Student: How does a binder grip a surface where glutamates and polar amides sit among exposed loop backbone and a few greasy side chains? That is the problem at this site on ComEA, a competence protein from Gammaproteobacteria, and the binder is a nanobody.

The target sequence, possibly a single domain, is: MIRTICLAALLTLGGMTAANDVASEPTVNINQADAATLAEALHGVGLARAEAIVRYREANGGFMTPEELANVSGIGLATVDRNQARIRVSDEE

The starting nanobody is: EVQLVESGGGLVQAGESLRLSCAASGSTFGILTMGWYRQPPGKQREGVAAITYLGIKNYAESVKGRFAISKANAKNTVYLQMNSLRPEDTAVYYCKVSQEKAPYWGQGTQVTVSS

Backbone model:
């Protein structure tokens, strides 16, 4: 029962943080996700810009690199850099 | 503002190799990515390989291990070495250069792989 262990769970000591190094992080596949998902996942990208991402990839054969998002109207390199850890161009990596 | 000159396409037999090149000229400051897309007969254009200004390479799954992208920064030139070619690699290959403001596309070069 978890309530008996709550004494340890209420301790906010920094030294008790789990050092579980999991390699996977939340990401979005910019070649597959719909505009709503892109807008929610990408910081600084609202629905209008997310719709521009979808239009761009359909017209241009997708993205091979995260940096190519900067080709989309309203998205600059600073926005790409801000989201680097969140962007994937394929599901395999 | 950016002009692209593609070369190296042609007709080859399955299993053979080709090397494509694409030289960028004009207003080449701020290139983010150089790479290759292809359009197979009757299909949509698809990405093949790209290399970023930091040297990070990415490949379509279908070409990994067979194709290699490289660039000569002093020449603003990107190369695609295509080994172990298969009939399904038959396509018009397009060079693409990305700057922050716009992509630029080459005119395309035909690669035909006969069985």
């Amino acid at each position: 029962m978890i309530r008996t262990i709550c004494l340890a769970a209420l301790l906010t000591l920094g030294g008790m943080t789990a050092a579980n190094d999991v390699a996977s992080e939340p990401t979005v596949n910019i070649n597959q996700a719909d505009a709503a998902t892109l807008a929610e996942a990408l910081h600084g990208v609202g629905l209008a810009r997310a719709e521009a991402i979808v239009r761009y990839r359909e017209a241009n054969g997708g993205f091979m690199t995260p940096e190519e998002l900067a080709n989309v109207s309203g998205i600059g390199l600073a926005t790409v850099d801000r989201n680097q850890a969140r962007i994937r161009v394929s599901d395999e990596e | 503002e950016v002009q692209l000159v593609e070369s190296g396409g042609g007709l080859v037999q399955a299993g053979e190799s080709l090397r494509l090149s694409c030289a960028a000229s004009g207003s080449t400051f701020g290139i983010l990515t150089m790479g290759w897309y292809r359009q197979p007969p009757g299909k949509q254009r698809e990405g093949v390989a790209a290399i970023t200004y930091l040297g990070i390479k990415n490949y379509a799954e279908s070409v990994k291990g067979r194709f290699a992208i490289s660039k000569a920064n002093a020449k603003n030139t990107v190369y695609l070495q295509m080994n172990s070619l298969r009939p399904e690699d038959t396509a018009v290959y397009y060079c693409k250069v990305s700057q922050e403001k716009a992509p630029y596309w080459g005119q395309g070069t035909q690669v035909t792989v006969s069985s």

Tutor: Charged and polar groups need partners when they lose their water, while greasy ones need a close fit. All structures and binding effects here are computed, with no experimental measurement behind them. Numbering runs sequentially along each chain, without an antibody scheme. Mutations are always in the nanobody, and each variant is compared with the template, the best design so far.

Student: Take S98F. In CDR3, Ser98 hydrogen-bonds to the target's Asn71.

Tutor: It is predicted to diminish binding sharply, and no reliable complex emerges. Phenylalanine lacks the hydroxyl and is much larger, so lost bonding, crowding or both may be responsible.

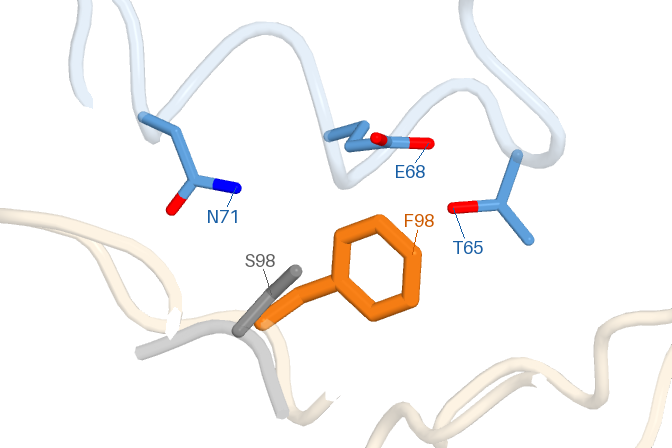
S98F near target Thr65, Glu68 and Asn71, with the old side chain gray, the new one orange and target residues blue. Dashes in these pictures mark polar contacts in a single prediction; the text goes by what most predictions agree on, which may be fewer bonds.

Student: What about L32Y/S98T/P103N? Leu32 in CDR1 rests against the target's Leu77, while Ser98 and Pro103 meet its Asn71.

Tutor: This variant is far inferior by the score, with no dependable placement on the target. Threonine keeps a hydroxyl but adds a branch, and both other positions become more polar. Any of these could be the cause.

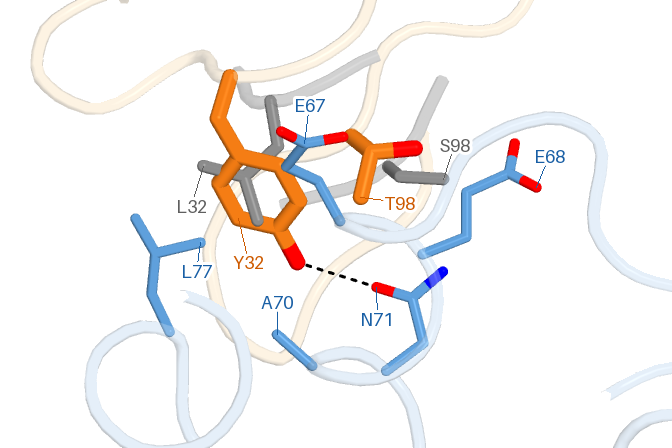
L32Y and S98T near target Glu67, Glu68, Ala70, Asn71 and Leu77.

Student: And L32F/A50P/Y59G? Besides Leu32 on target Leu77, this involves CDR2, where Ala50 lies against target Met64 and Tyr59 just grazes it.

Tutor: Predicted binding falls steeply, and the pose is uncertain. Proline removes a backbone NH and glycine adds flexibility, so the nanobody's own structure may suffer, though the larger ring at 32 cannot be excluded.

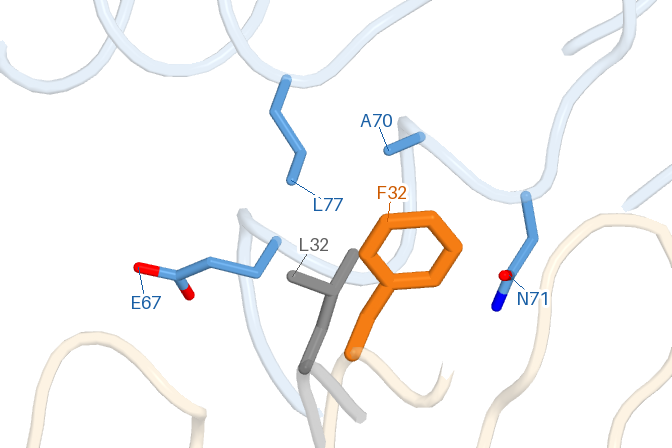
L32F near target Glu67, Ala70, Asn71 and Leu77.

Student: Consider T33A/Y59M/P103F. Thr33 hydrogen-bonds to target Thr65 and touches Glu68, Tyr59 grazes Met64, and Pro103 contacts Asn71.

Tutor: The combination is superior by the score and becomes the template. Phe103 reaches across target Tyr56, Asn60 and Asn71, and the backbone of binder Ala102 gains a hydrogen bond to Asn71. Ala33 and Met59 make only glancing contact. The ring's broader coverage is a plausible explanation, but its contribution is not isolated.

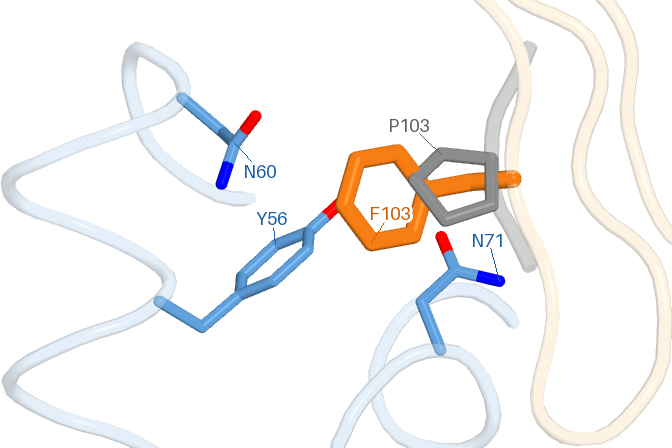
P103F near target Tyr56, Asn60 and Asn71.

Student: What does K101Q do? Lys101 forms a backbone-to-backbone hydrogen bond with target Ala70.

Tutor: It is predicted to boost binding, so it joins the template. Gln101 keeps that bond and adds one to the backbone of target Gly74. A neutral amide can both donate and accept hydrogen bonds, which probably suits this exposed loop.

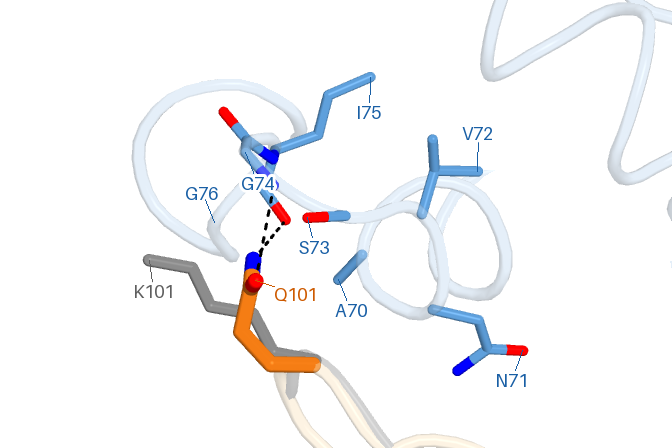
K101Q near the target stretch from Ala70 to Gly76.

Student: How about Y53W/N58Q/K96A? Tyr53 leans on target Glu67, and Asn58 bonds to the backbone of Met64. Lys96 forms a salt bridge with target Glu68 and hydrogen-bonds to Tyr56 and Asn71.

Tutor: By the score it is greatly inferior, and no convincing pose remains. Alanine cannot balance the charge of Glu68, which makes K96A my main suspect, although the other mutations both add bulk.

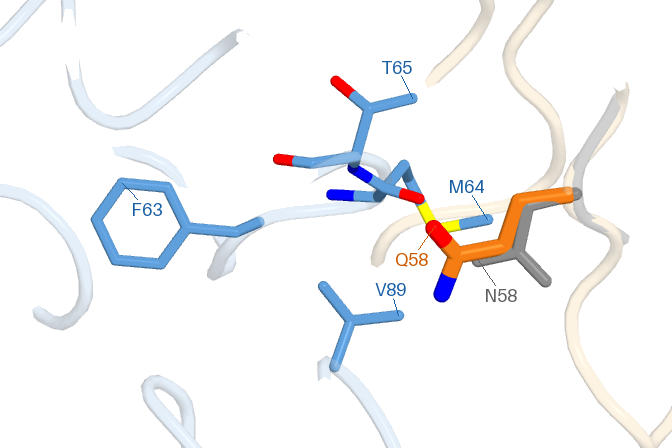
N58Q, laid onto the template's pose, near target Phe63, Met64, Thr65 and Val89.

Student: Then M59Y/Q101N/F103P? Met59 skims target Met64, Gln101 bonds to Ala70 and Gly74, and Phe103 covers Tyr56, Asn60 and Asn71.

Tutor: These are predicted to diminish binding heavily. Tyr59 and Asn101 keep their predecessors' contacts, but Pro103 reaches only Asn71, and the bond from binder Ala102 to that residue disappears. That points toward the lost ring, without proving it.

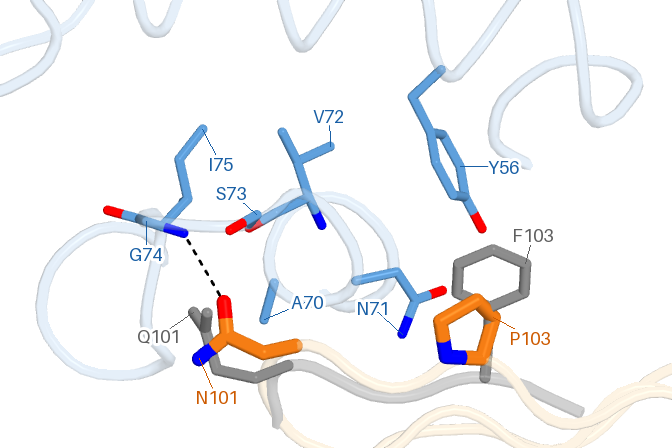
Q101N and F103P near target Tyr56 and Ala70 through Ile75.

Student: What of T52N? In CDR2, Thr52 sits against target Thr65 and Glu67.

Tutor: The score is about level, so the template stays. Asn52 hydrogen-bonds to Glu67 but leaves Thr65, and binder Gln101 picks up bonds to the backbone of target Ala70 and Val72. The gains may simply offset the lost contact and the cost of shedding water.

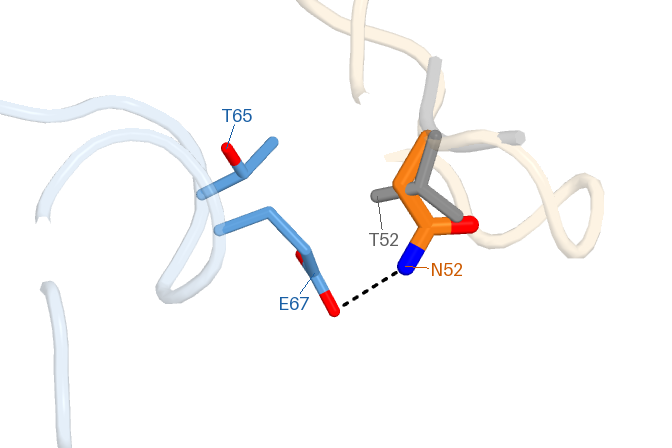
T52N near target Thr65 and Glu67.

Student: Take A33T/Q101G/F103P. Ala33 brushes target Thr65, Gln101 bonds to Ala70 and Gly74, and Phe103 spans Tyr56, Asn60 and Asn71.

Tutor: That variant is inferior by the score. Thr33 regains its bond to Thr65 and contact with Glu68, but Gly101 loses Gly74, Pro103 loses Asn60, and binder Ala102 lets go of Asn71. The losses in CDR3 seem to outweigh the recovery in CDR1.

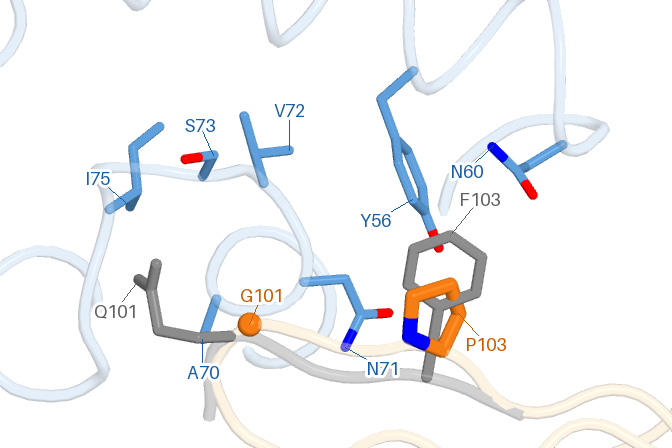
Q101G and F103P near target Tyr56, Asn60, Ala70 through Ser73, and Ile75.

Student: And A50M/S98N/F103Q? Ala50 touches target Met64, Ser98 bonds to Asn71, and Phe103 lies over Tyr56, Asn60 and Asn71.

Tutor: Binding is predicted to diminish greatly, with no trustworthy arrangement to inspect. Two small residues grow while the aromatic ring goes, so both crowding and lost coverage are possible.

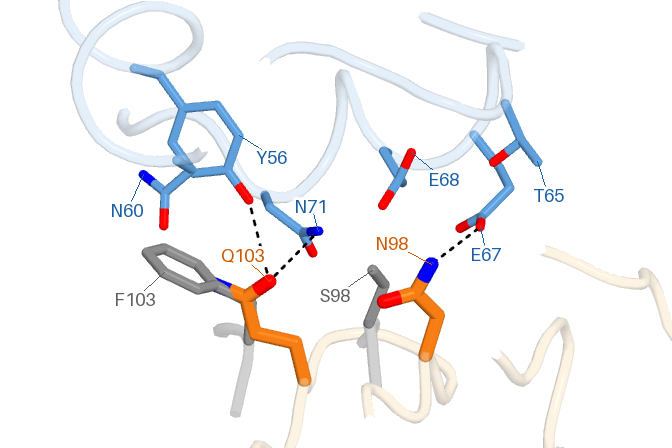
F103Q and S98N near target Tyr56, Asn60, Thr65, Glu67, Glu68 and Asn71.

Student: What happens with L32M/S98R/F103Y? Leu32 contacts target Leu77, and Ser98 and Phe103 share its Asn71.

Tutor: It comes out far inferior by the score and finds no settled pose. Arginine might seem suited to the nearby target glutamates, but it may not fit where serine does. The milder mutations at 32 and 103 cannot be judged separately.

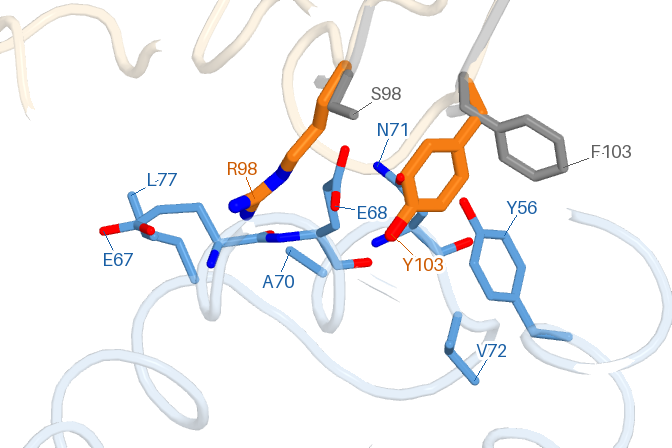
F103Y and S98R, laid onto the template's pose, near target Tyr56, Glu67, Glu68, Ala70, Asn71, Val72 and Leu77.

Student: How does Y53D fare? Tyr53 rests on target Glu67.

Tutor: Predicted binding is essentially unchanged, and the template stands. Asp53 makes no lasting contact, binder Thr52 loses Glu67, and Gln101 gains a bond to the backbone of target Val72. The ring appears dispensable, and the new carboxylate may stay in water, limiting repulsion from Glu67.

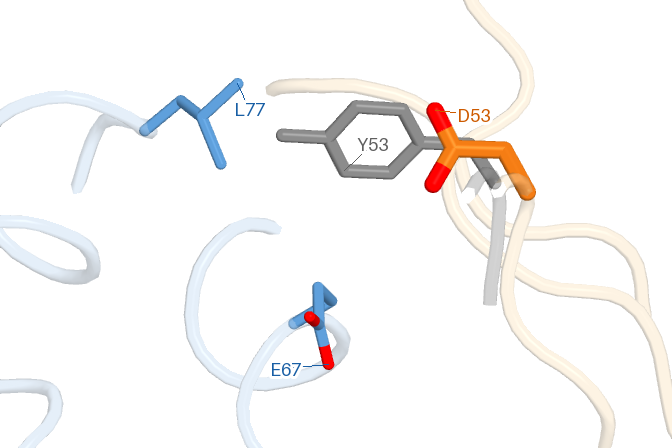
Y53D near target Glu67 and Leu77.

Student: What about S98L, replacing the serine that bonds to target Asn71?

Tutor: A large loss of binding is predicted, and the docking becomes unreliable. Leucine fares like phenylalanine, so the trouble is not peculiar to rings. The position probably needs smallness, a hydroxyl or both.

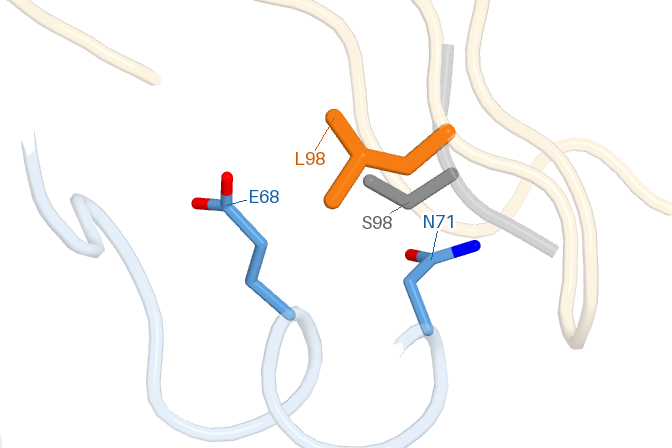
S98L near target Glu68 and Asn71.

Student: And M59R, where methionine only skims target Met64?

Tutor: The score hardly moves, so the mutation is not kept. Arg59 is just as marginal a contact, suggesting that this position is exposed enough to tolerate a charge.

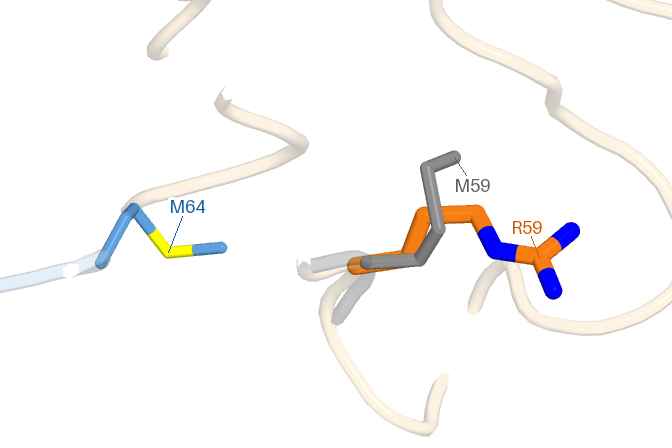
M59R near target Met64.

Student: Consider L32M/S98Y/F103L. Again the old residues meet target Leu77, Asn71, and the patch of Tyr56, Asn60 and Asn71, respectively.

Tutor: This is much inferior by the score, with no credible complex. Tyrosine has a hydroxyl but holds it far beyond serine's reach. That fits a cramped position 98, although the accompanying mutations may contribute.

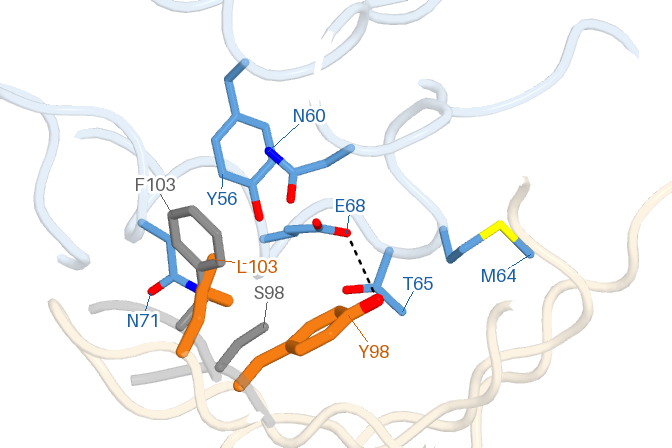
S98Y and F103L near target Tyr56, Asn60, Met64, Thr65, Glu68 and Asn71.

Student: What about A33V/T52N/A102P? Ala33 brushes target Thr65, Thr52 touches Thr65 and Glu67, and the Ala102 backbone bonds to Asn71.

Tutor: Together they are predicted to boost binding, giving a new template. Val33 fits against Thr65 and Glu68, and Asn52 bonds to Glu67. Pro102 only grazes Asn71, and binder Lys96 loses its bond there. Binder Gln101 gives up target Gly74 but gains a backbone bond to Asn71 and a further bond to Ala70. Since T52N alone is neutral, valine's fit or proline's stiffening of the loop may matter, perhaps in combination with it.

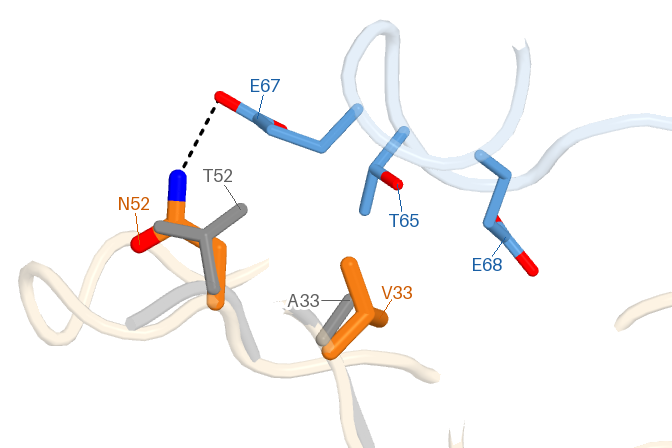
T52N and A33V near target Thr65, Glu67 and Glu68.

Student: And V33I/A50I/S98R? Val33 contacts target Thr65 and Glu68, Ala50 meets Met64, and Ser98 bonds to Asn71.

Tutor: They are predicted to diminish binding severely, leaving the pose unresolved. All three side chains grow, so overfilling is plausible, but no single culprit is established.

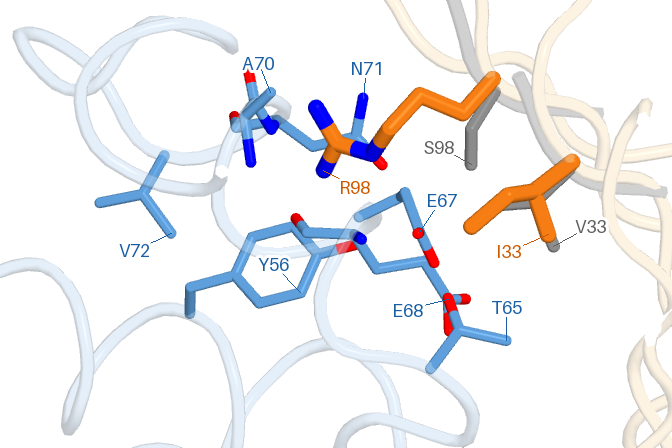
S98R and V33I, laid onto the template's pose, near target Tyr56, Thr65, Glu67, Glu68, Ala70, Asn71 and Val72.

Student: Which design is best overall?

Tutor: The one carrying T33V/T52N/Y59M/K101Q/A102P/P103F. It is far superior to the start by the score, and its interface is predicted with confidence.

Its sequence is: EVQLVESGGGLVQAGESLRLSCAASGSTFGILVMGWYRQPPGKQREGVAAINYLGIKNMAESVKGRFAISKANAKNTVYLQMNSLRPEDTAVYYCKVSQEQPFYWGQGTQVTVSS

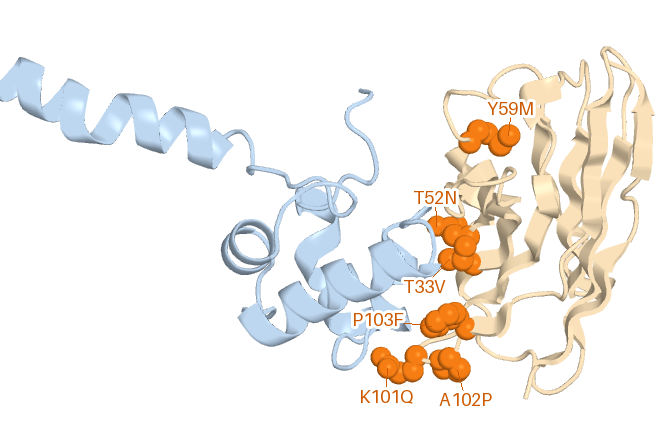
The final complex, with the target pale blue, the binder pale orange and side chains that differ from the start as orange spheres.

Student: So what does this target want from a binder?

Tutor: The predictions favor a CDR3 fitted closely around target Asn71: small, polar serine at 98, glutamine at 101 to bond with the neighboring target backbone, and phenylalanine at 103 across Tyr56, Asn60 and Asn71. The evidence for that ring, and for proline at 102, comes only from combined mutations.

The favored design also answers target Glu68 with Lys96 and Tyr37, and Glu67 with Asn52. Binder Leu32 covers target Leu77, compact Val33 meets Thr65, Ala50 and Asn58 meet Met64, and Trp105 bonds to Asn60. Binder positions 53 and 59 look more forgiving.

Above all, the predictions argue against bulky replacements for Ser98. Less directly, they disfavor removing the Lys96 charge or the Phe103 ring, and replacing Leu32 or Ala50.